The starting design is a 77-residue minibinder that lies against a largely helical surface of its target, a DUF378 domain-containing protein from the Patescibacteria group. All structures and binding effects described here are computed, not measured.

Target sequence: MSKKEFLVILILSVAVTWLGKETSGILNFSLGGLNAGWPLAYYQCAFISSCNINYTYLALNIIFWFMVIWISRKVLGKITVKK

Starting design: DPDDEEASVVDKITNKALNIIKKIKNKINAAAGGGMSPEQQMAQKIADQFEIFVKQLKIALHLYISFEKLLRLLEQQ

Folding the sequences together gives this model.
């Protein structure tokens, strides 16, 4: 993995994680508030409009997307004629 | 153009996955008849989560391919 490839995948994983803020997560438990993020709801808002970021969930989401994008790009390279 | 071929393959695979998800959701709705059981509701929620994942992956891969194309064009200056 080159330094350029690593940086591109990392930037994309962060971007996709941030775009996932607009979707409900898999483990979205409502207690009268808004929880946003996919697959884990890292953007957590209380009923009274107080919001915070679960940095553990955020980090796990970024790692998840990094691995998924990296694997998907390798698979795509193998199934195309580009090699 | 190899980049266009890769983008076409991404579209073909992700659209096929989305069509399969739609067929599963339609089968669940058809089987429900007069209302969904808890098992059928869970199956719908799982299918919805896969749909979200596939749509986001499609966007991510298109952006990756486009960014690689841009980098190659900049190197040709």
């Amino acid at each position: 993995m080159s330094k350029k490839e690593f940086l591109v995948i990392l930037i994309l994983s962060v971007a996709v994680t941030w775009l996932g803020k607009e979707t409900s997560g898999i483990l979205n438990f409502s207690l009268g508030g808004l929880n946003a993020g996919w697959p884990l709801a890292y953007y957590q808002c209380a009923f009274i409009s107080s919001c915070n970021i679960n940095y553990t969930y955020l980090a796990l989401n970024i790692i998840f997307w990094f691995m998924v994008i990296w694997i998907s790009r390798k698979v795509l390279g193998k199934i195309t004629v580009k090699k | 153009d190899p980049d266009d071929e890769e983008a076409s393959v991404v579209d073909k695979i992700t659209n096929k996955a989305l069509n399969i998800i739609k067929k599963i959701k339609n089968k669940i709705n058809a089987a429900a008849g007069g209302g969904m059981s808890p098992e059928q509701q869970m199956a719908q929620k799982i299918a919805d989560q896969f749909e979200i994942f596939v749509k986001q992956l499609k966007i991510a891969l298109h952006l990756y391919i486009s960014f690689e194309k841009l980098l190659r064009l900049l190197e040709q200056q």

The binder's second helix supplies most of the interface. Its Phe53 sits among target Trp38, Phe64, Trp65 and Val68, while its Tyr64 lies between two target helices. Binder Glu6, on the first helix, and Glu68, on the second, both form salt bridges with target Arg73.

Each variant is built on the baseline, the best design so far, and compared with it. Residues belong to the binder unless marked as the target's.

## Variant 1: Threonine at 6

What does Glu6→Thr do?

Prediction: The variant ranks worse. Threonine touches target Leu76 but gives up the salt bridges to target Arg73 and Lys82, suggesting that this basic patch prefers an acidic partner.

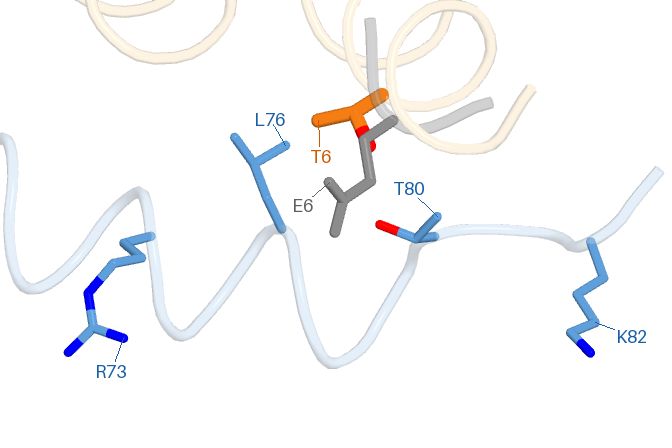
Glu6→Thr, with the old side chain gray, the new one orange, and target Arg73, Leu76, Thr80 and Lys82 blue. In every panel, a dashed line is a polar contact in that particular model; the discussion ignores those that don't recur across predictions.

## Variant 2: Positions 6, 52, 57 and 68

How does Glu6→Arg + Ile52→Leu + Leu57→Gln + Glu68→Arg fare?

Prediction: It is a far poorer predicted binder, with no reliable placement on the target. Both acids beside target Arg73 become positive, and a leucine against target Trp65 turns polar. Repulsion is plausible, but no single mutation can be blamed.

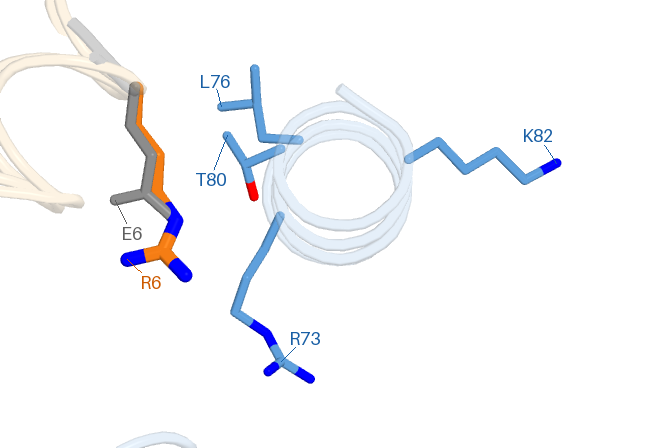
Glu6→Arg with target Arg73, Leu76, Thr80 and Lys82.

## Variant 3: Tryptophan at 68

What follows from Glu68→Trp?

Prediction: The result is a predicted loss. Tryptophan reaches target Lys4, Glu5 and Val8, but the salt bridge to target Arg73 goes, as does Glu6's bridge to target Lys82. The new packing apparently cannot replace the paired charges.

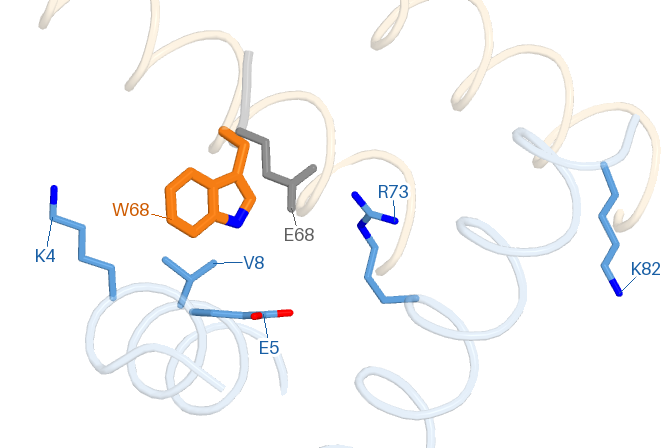
Glu68→Trp with target Lys4, Glu5, Val8 and Arg73.

## Variant 4: Isoleucine at 53

How does Phe53→Ile compare?

Prediction: It is computed to be unfavorable. Isoleucine still meets target Trp38 and Trp65 but misses target Phe64 and Val68, and Gln49 loses its hydrogen bond to target Trp38. A flat ring probably fills this aromatic cluster better.

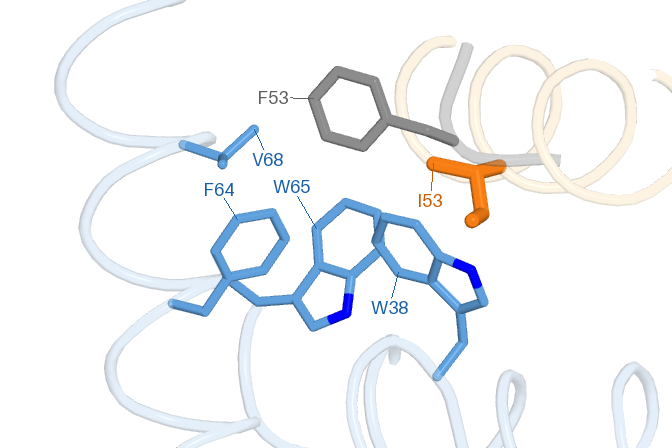
Phe53→Ile with target Trp38, Phe64, Trp65 and Val68.

## Variant 5: Tyrosine at 60

What happens with Ala60→Tyr?

Prediction: The mutation is predicted to be very harmful. Alanine rests against target Ile69, whereas the variant has no dependable bound structure. There is likely too little room for a ring.

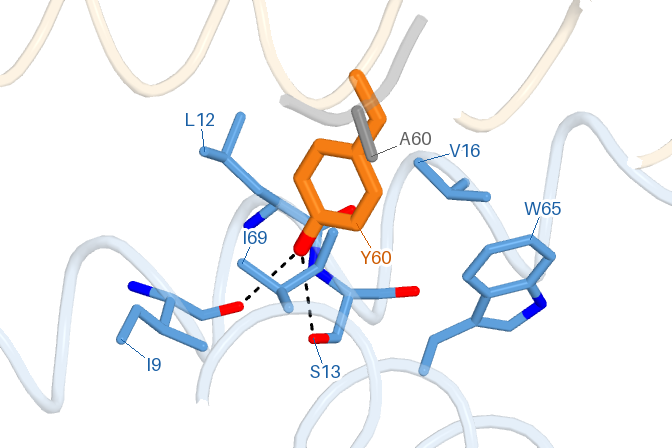
Ala60→Tyr with target Leu12, Val16, Trp65 and Ile69.

## Variant 6: Phenylalanine at 61

Where does Leu61→Phe rank?

Prediction: It ranks far worse. Leucine lies against target Ser72, and with phenylalanine the binder's position becomes uncertain. Both are hydrophobic, so shape may be the difficulty.

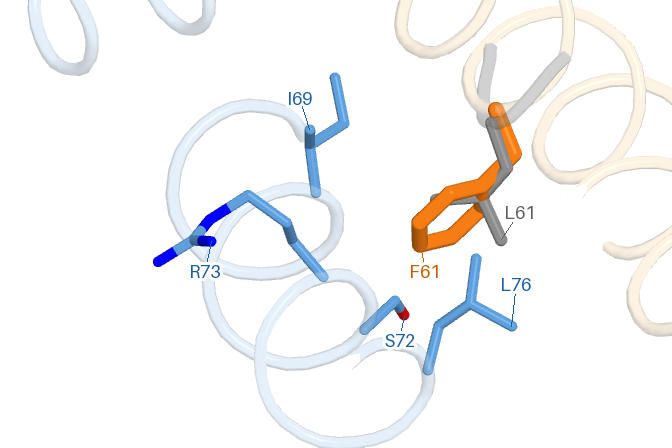
Leu61→Phe with target Ile69, Ser72, Arg73 and Leu76.

## Variant 7: Positions 22, 50, 56 and 75

What does Lys22→Asp + Phe50→Ala + Gln56→Leu + Glu75→Asp do?

Prediction: This is a better predicted binder, and all four mutations enter the baseline. Where glutamine meets only target Trp65, Leu56 also reaches the hydrophobic target residues Val16 and Leu19. Asp75 forms a salt bridge with target Lys4, which glutamate merely grazes. Positions 22 and 50 make no lasting target contact. Both the packing and the charge pair may contribute, but their effects are not separated here.

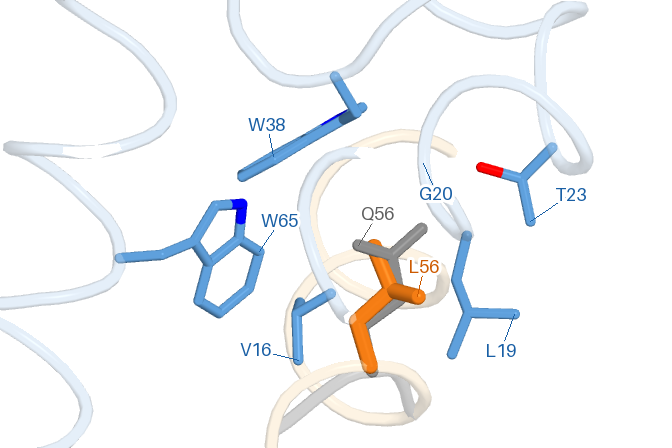
Gln56→Leu with target Val16, Leu19 and Trp65.

## Variant 8: Serine at 1

How does Asp1→Ser fare?

Prediction: It ranks better and joins the baseline. Neither residue at this end of the chain engages the target consistently, so the contacts leave the result unexplained.

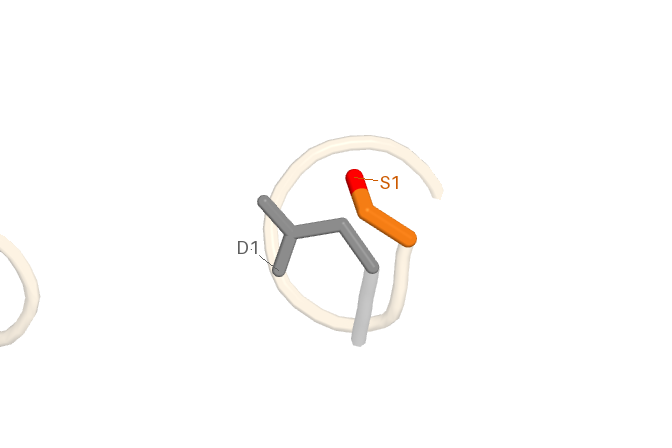
Asp1→Ser, with no target residue near enough to draw.

## Variant 9: Positions 56, 67, 68 and 75

What follows from Leu56→Arg + Phe67→Leu + Glu68→Arg + Asp75→Arg?

Prediction: The combination brings a large predicted loss. Arg56 hydrogen-bonds to the backbone of target Gly20 but leaves target Leu19, and Leu67 only brushes target Val8. The salt bridges to target Arg73 and Lys4 disappear. Placing positive charges near these basic residues is one plausible cause.

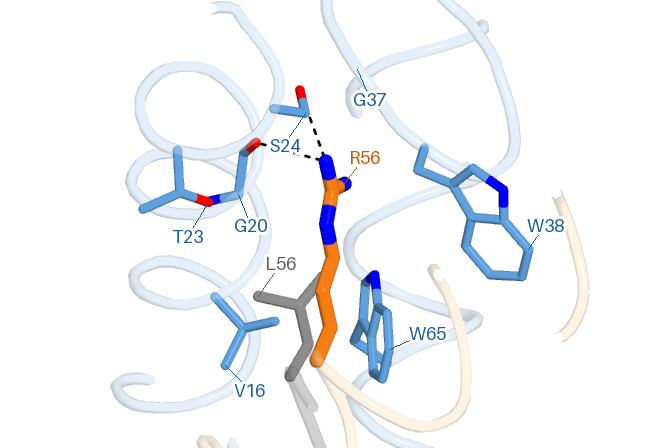
Leu56→Arg with target Val16, Gly20 and Trp65.

## Variant 10: Isoleucine at 64

What happens with Tyr64→Ile?

Prediction: It is computed to be strongly unfavorable. Isoleucine keeps target Leu12 and Arg73 but loses target Val8, Ile9 and Ile69. It seems too short to cover both target helices as tyrosine does.

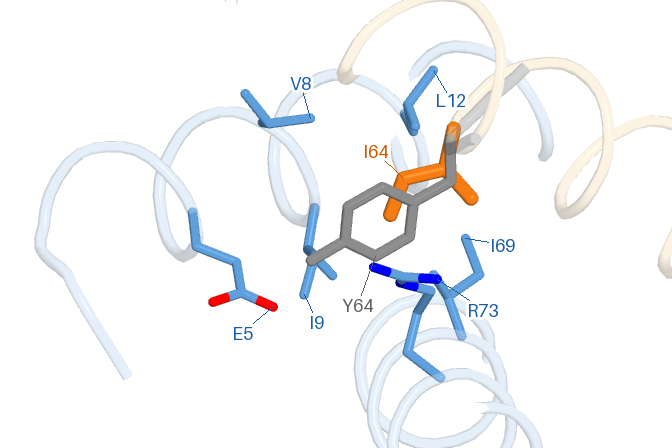
Tyr64→Ile with target Val8, Ile9, Leu12, Ile69 and Arg73.

## Variant 11: Tryptophan at 6

How does Glu6→Trp compare?

Prediction: The variant is a much poorer predicted binder. Tryptophan spreads over target Arg73, Leu76, Gly77 and Thr80, hydrogen-bonding to the last. However, target Arg73 loses its salt bridges with positions 6 and 68. As with threonine, the missing charge appears to outweigh the added contact.

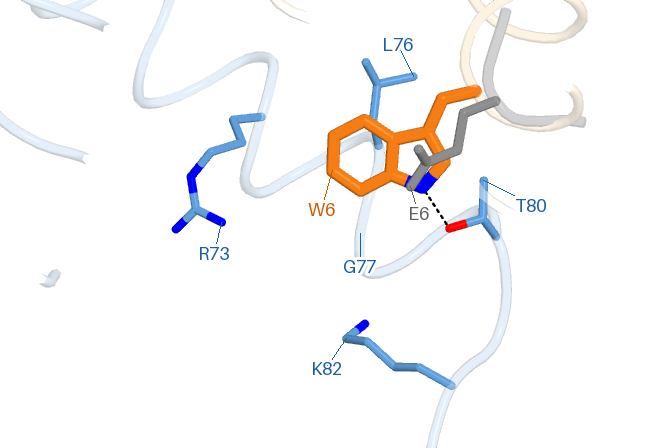
Glu6→Trp with target Arg73, Leu76, Gly77 and Thr80.

## Variant 12: Isoleucine at 61

What does Leu61→Ile do?

Prediction: This small change is predicted to be very harmful. Contact with target Ser72 remains, but Tyr64 parts from target Ile69 and Glu68 loses its bridge to target Arg73. Branching nearer the backbone may shift how the helix sits, which fits the shape sensitivity suggested by phenylalanine.

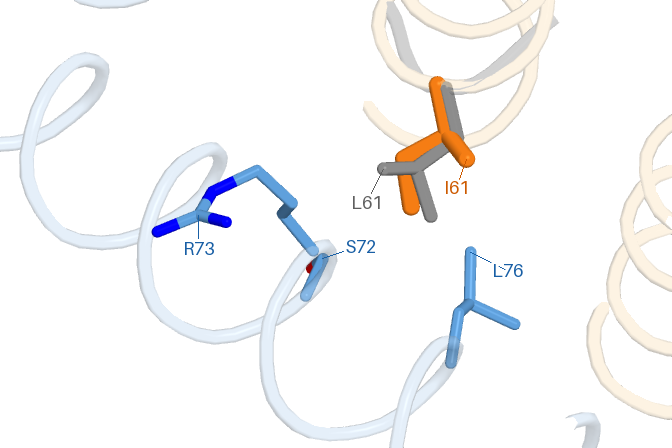
Leu61→Ile with target Ser72, Arg73 and Leu76.

## Variant 13: Isoleucine at 56

Where does Leu56→Ile rank?

Prediction: It ranks worse. In this baseline leucine touches target Leu19 and Trp65; isoleucine keeps both and adds target Val16. The contacts do not explain the drop, though isoleucine is generally less suited to helices.

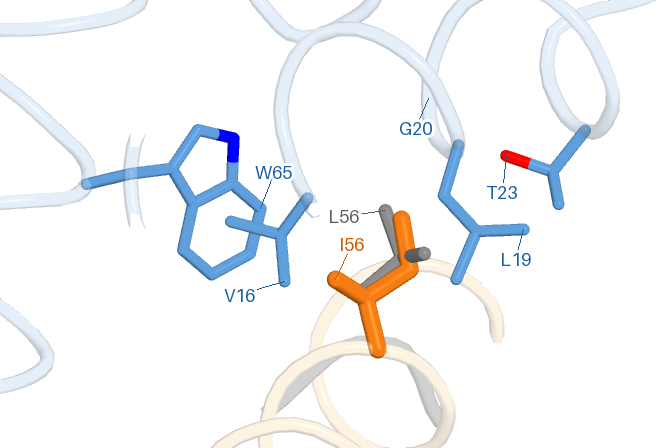
Leu56→Ile with target Val16, Leu19 and Trp65.

## Variant 14: Isoleucine at 53 revisited

How does Phe53→Ile fare on the current baseline?

Prediction: This time the predicted loss is large. Of the ring's partners, isoleucine retains only target Trp38, which loses its hydrogen bond with Gln49 and its packing with Ile52. The ring again seems to support its neighbors' contacts.

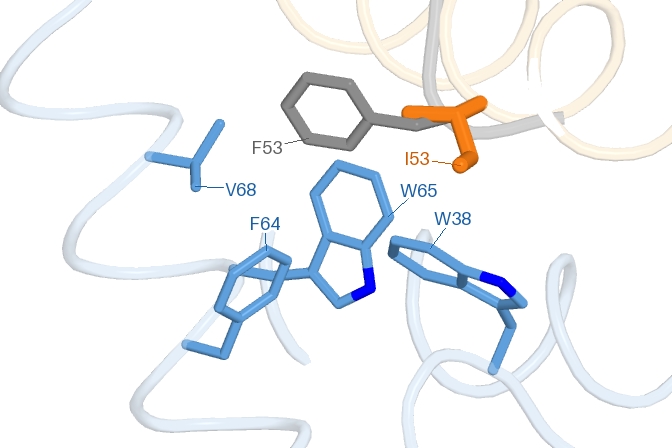
Phe53→Ile with target Trp38, Phe64, Trp65 and Val68.

## Variant 15: Tryptophan at 64

What follows from Tyr64→Trp?

Prediction: The variant ranks far worse. Tryptophan holds target Leu12, Ile69 and Arg73 but misses target Val8 and Ile9, while Leu63 separates from target Leu12. Together with the isoleucine result, this points to a need for tyrosine's particular shape.

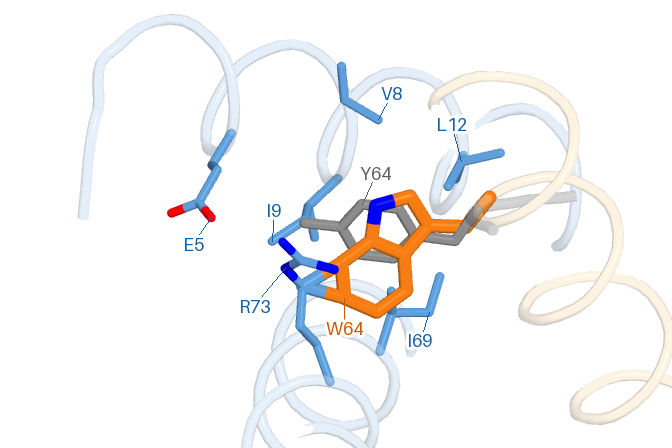
Tyr64→Trp with target Val8, Ile9, Leu12, Ile69 and Arg73.

## Variant 16: Isoleucine at 67

What happens with Phe67→Ile?

Prediction: It yields a predicted gain and is carried into the baseline. Phenylalanine touches only target Val8, whereas isoleucine also meets target Leu12. A compact, branched side chain may nest better against these aliphatic residues.

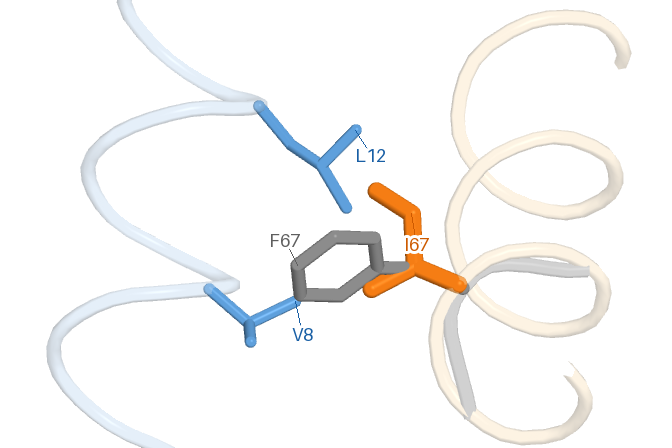
Phe67→Ile with target Val8 and Leu12.

## Variant 17: Glutamate at 56

How does Leu56→Glu compare?

Prediction: It is computed to be highly unfavorable. Leucine now contacts target Val16, Leu19, Gly20 and Trp65, and glutamate keeps only the last. Burying a charge in this nonpolar patch is probably costly.

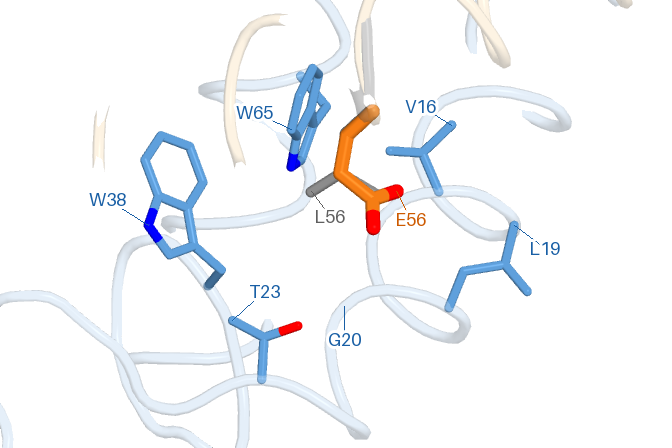
Leu56→Glu with target Val16, Leu19, Gly20 and Trp65.

## Variant 18: Positions 56, 62, 67 and 68

What does Leu56→Gln + His62→Asn + Ile67→Leu + Glu68→Met do?

Prediction: It makes a far poorer predicted binder. Gln56 loses target Leu19 and Gly20, Met68 turns to target Glu5 and Val8, and the bridges to target Arg73 vanish. Leu67 keeps isoleucine's partners, and position 62 has no regular contact either way. Positions 56 and 68 are the likeliest causes, though neither is isolated.

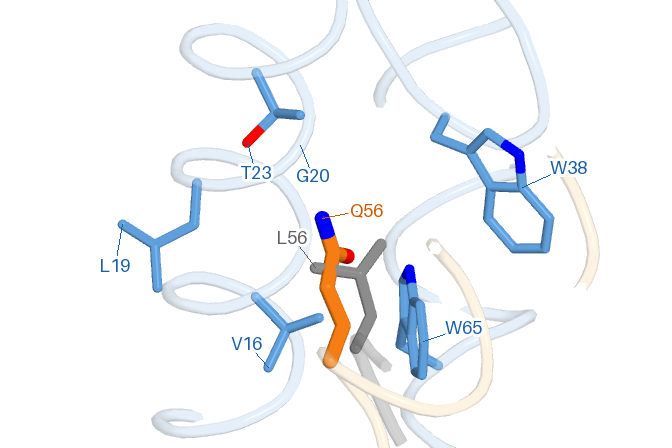
Leu56→Gln with target Val16, Leu19, Gly20 and Trp65.

## Variant 19: Positions 56, 64, 68 and 75

How does Leu56→Arg + Tyr64→Leu + Glu68→Arg + Asp75→Glu fare?

Prediction: The set is predicted to be very harmful, and no trustworthy bound arrangement emerges. It puts a charge by the nonpolar patch, removes the tyrosine ring and reverses a charge facing target Arg73, while keeping an acid for target Lys4. The individual effects cannot be told apart.

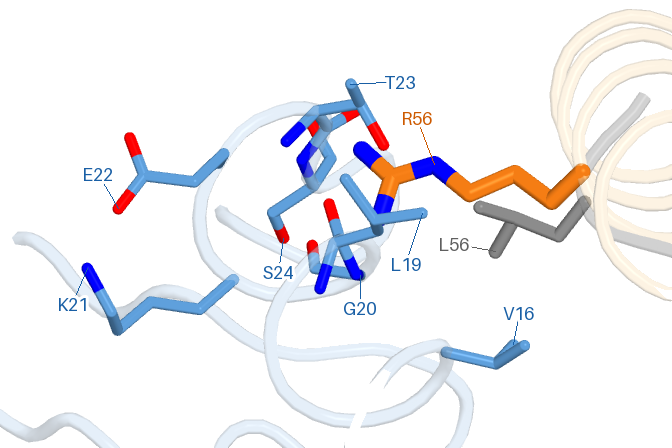
Leu56→Arg, laid onto the baseline's pose, with target Val16, Leu19, Gly20 and Thr23.

## The best design

Variant 16 is the best overall and a far better predicted binder than the start. It carries Asp1→Ser + Lys22→Asp + Phe50→Ala + Gln56→Leu + Phe67→Ile + Glu75→Asp.

Final design: SPDDEEASVVDKITNKALNIIDKIKNKINAAAGGGMSPEQQMAQKIADQAEIFVKLLKIALHLYISIEKLLRLLDQQ

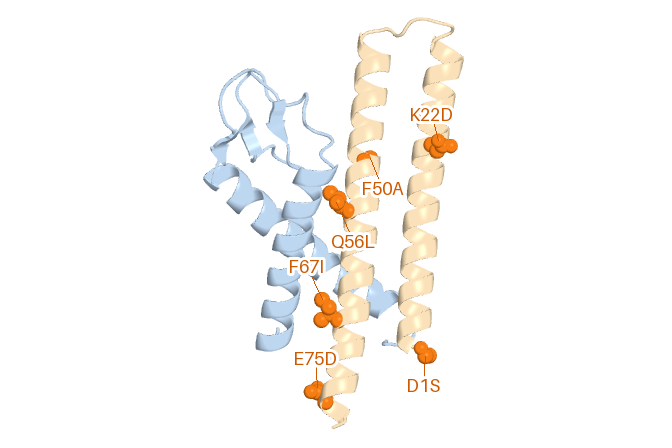
The final complex, with the target pale blue, the binder pale orange and the side chains that differ from the start as orange spheres.

## What this target wants

The predictions favor a closely fitted hydrophobic face on the binder's second helix. Phe53 fills the aromatic cluster around target Trp38 and Trp65, Leu56 covers the patch at target Val16 and Leu19, and Tyr64 spans two target helices. Beside them, the favored choices are a small alanine at 60, leucine at 61 and isoleucine at 67.

Around this face, the predictions favor acids: Glu6 and Glu68 for target Arg73, and probably Asp75 for target Lys4, although position 75 is never changed alone.

They argue against removing or reversing those charges, placing a polar or charged residue at 56, adding a ring at 60 or 61, and reshaping the rings at 53 and 64. Similar hydrophobic residues should not be assumed interchangeable, since even replacing leucine with isoleucine is a predicted loss at 56 and a large one at 61.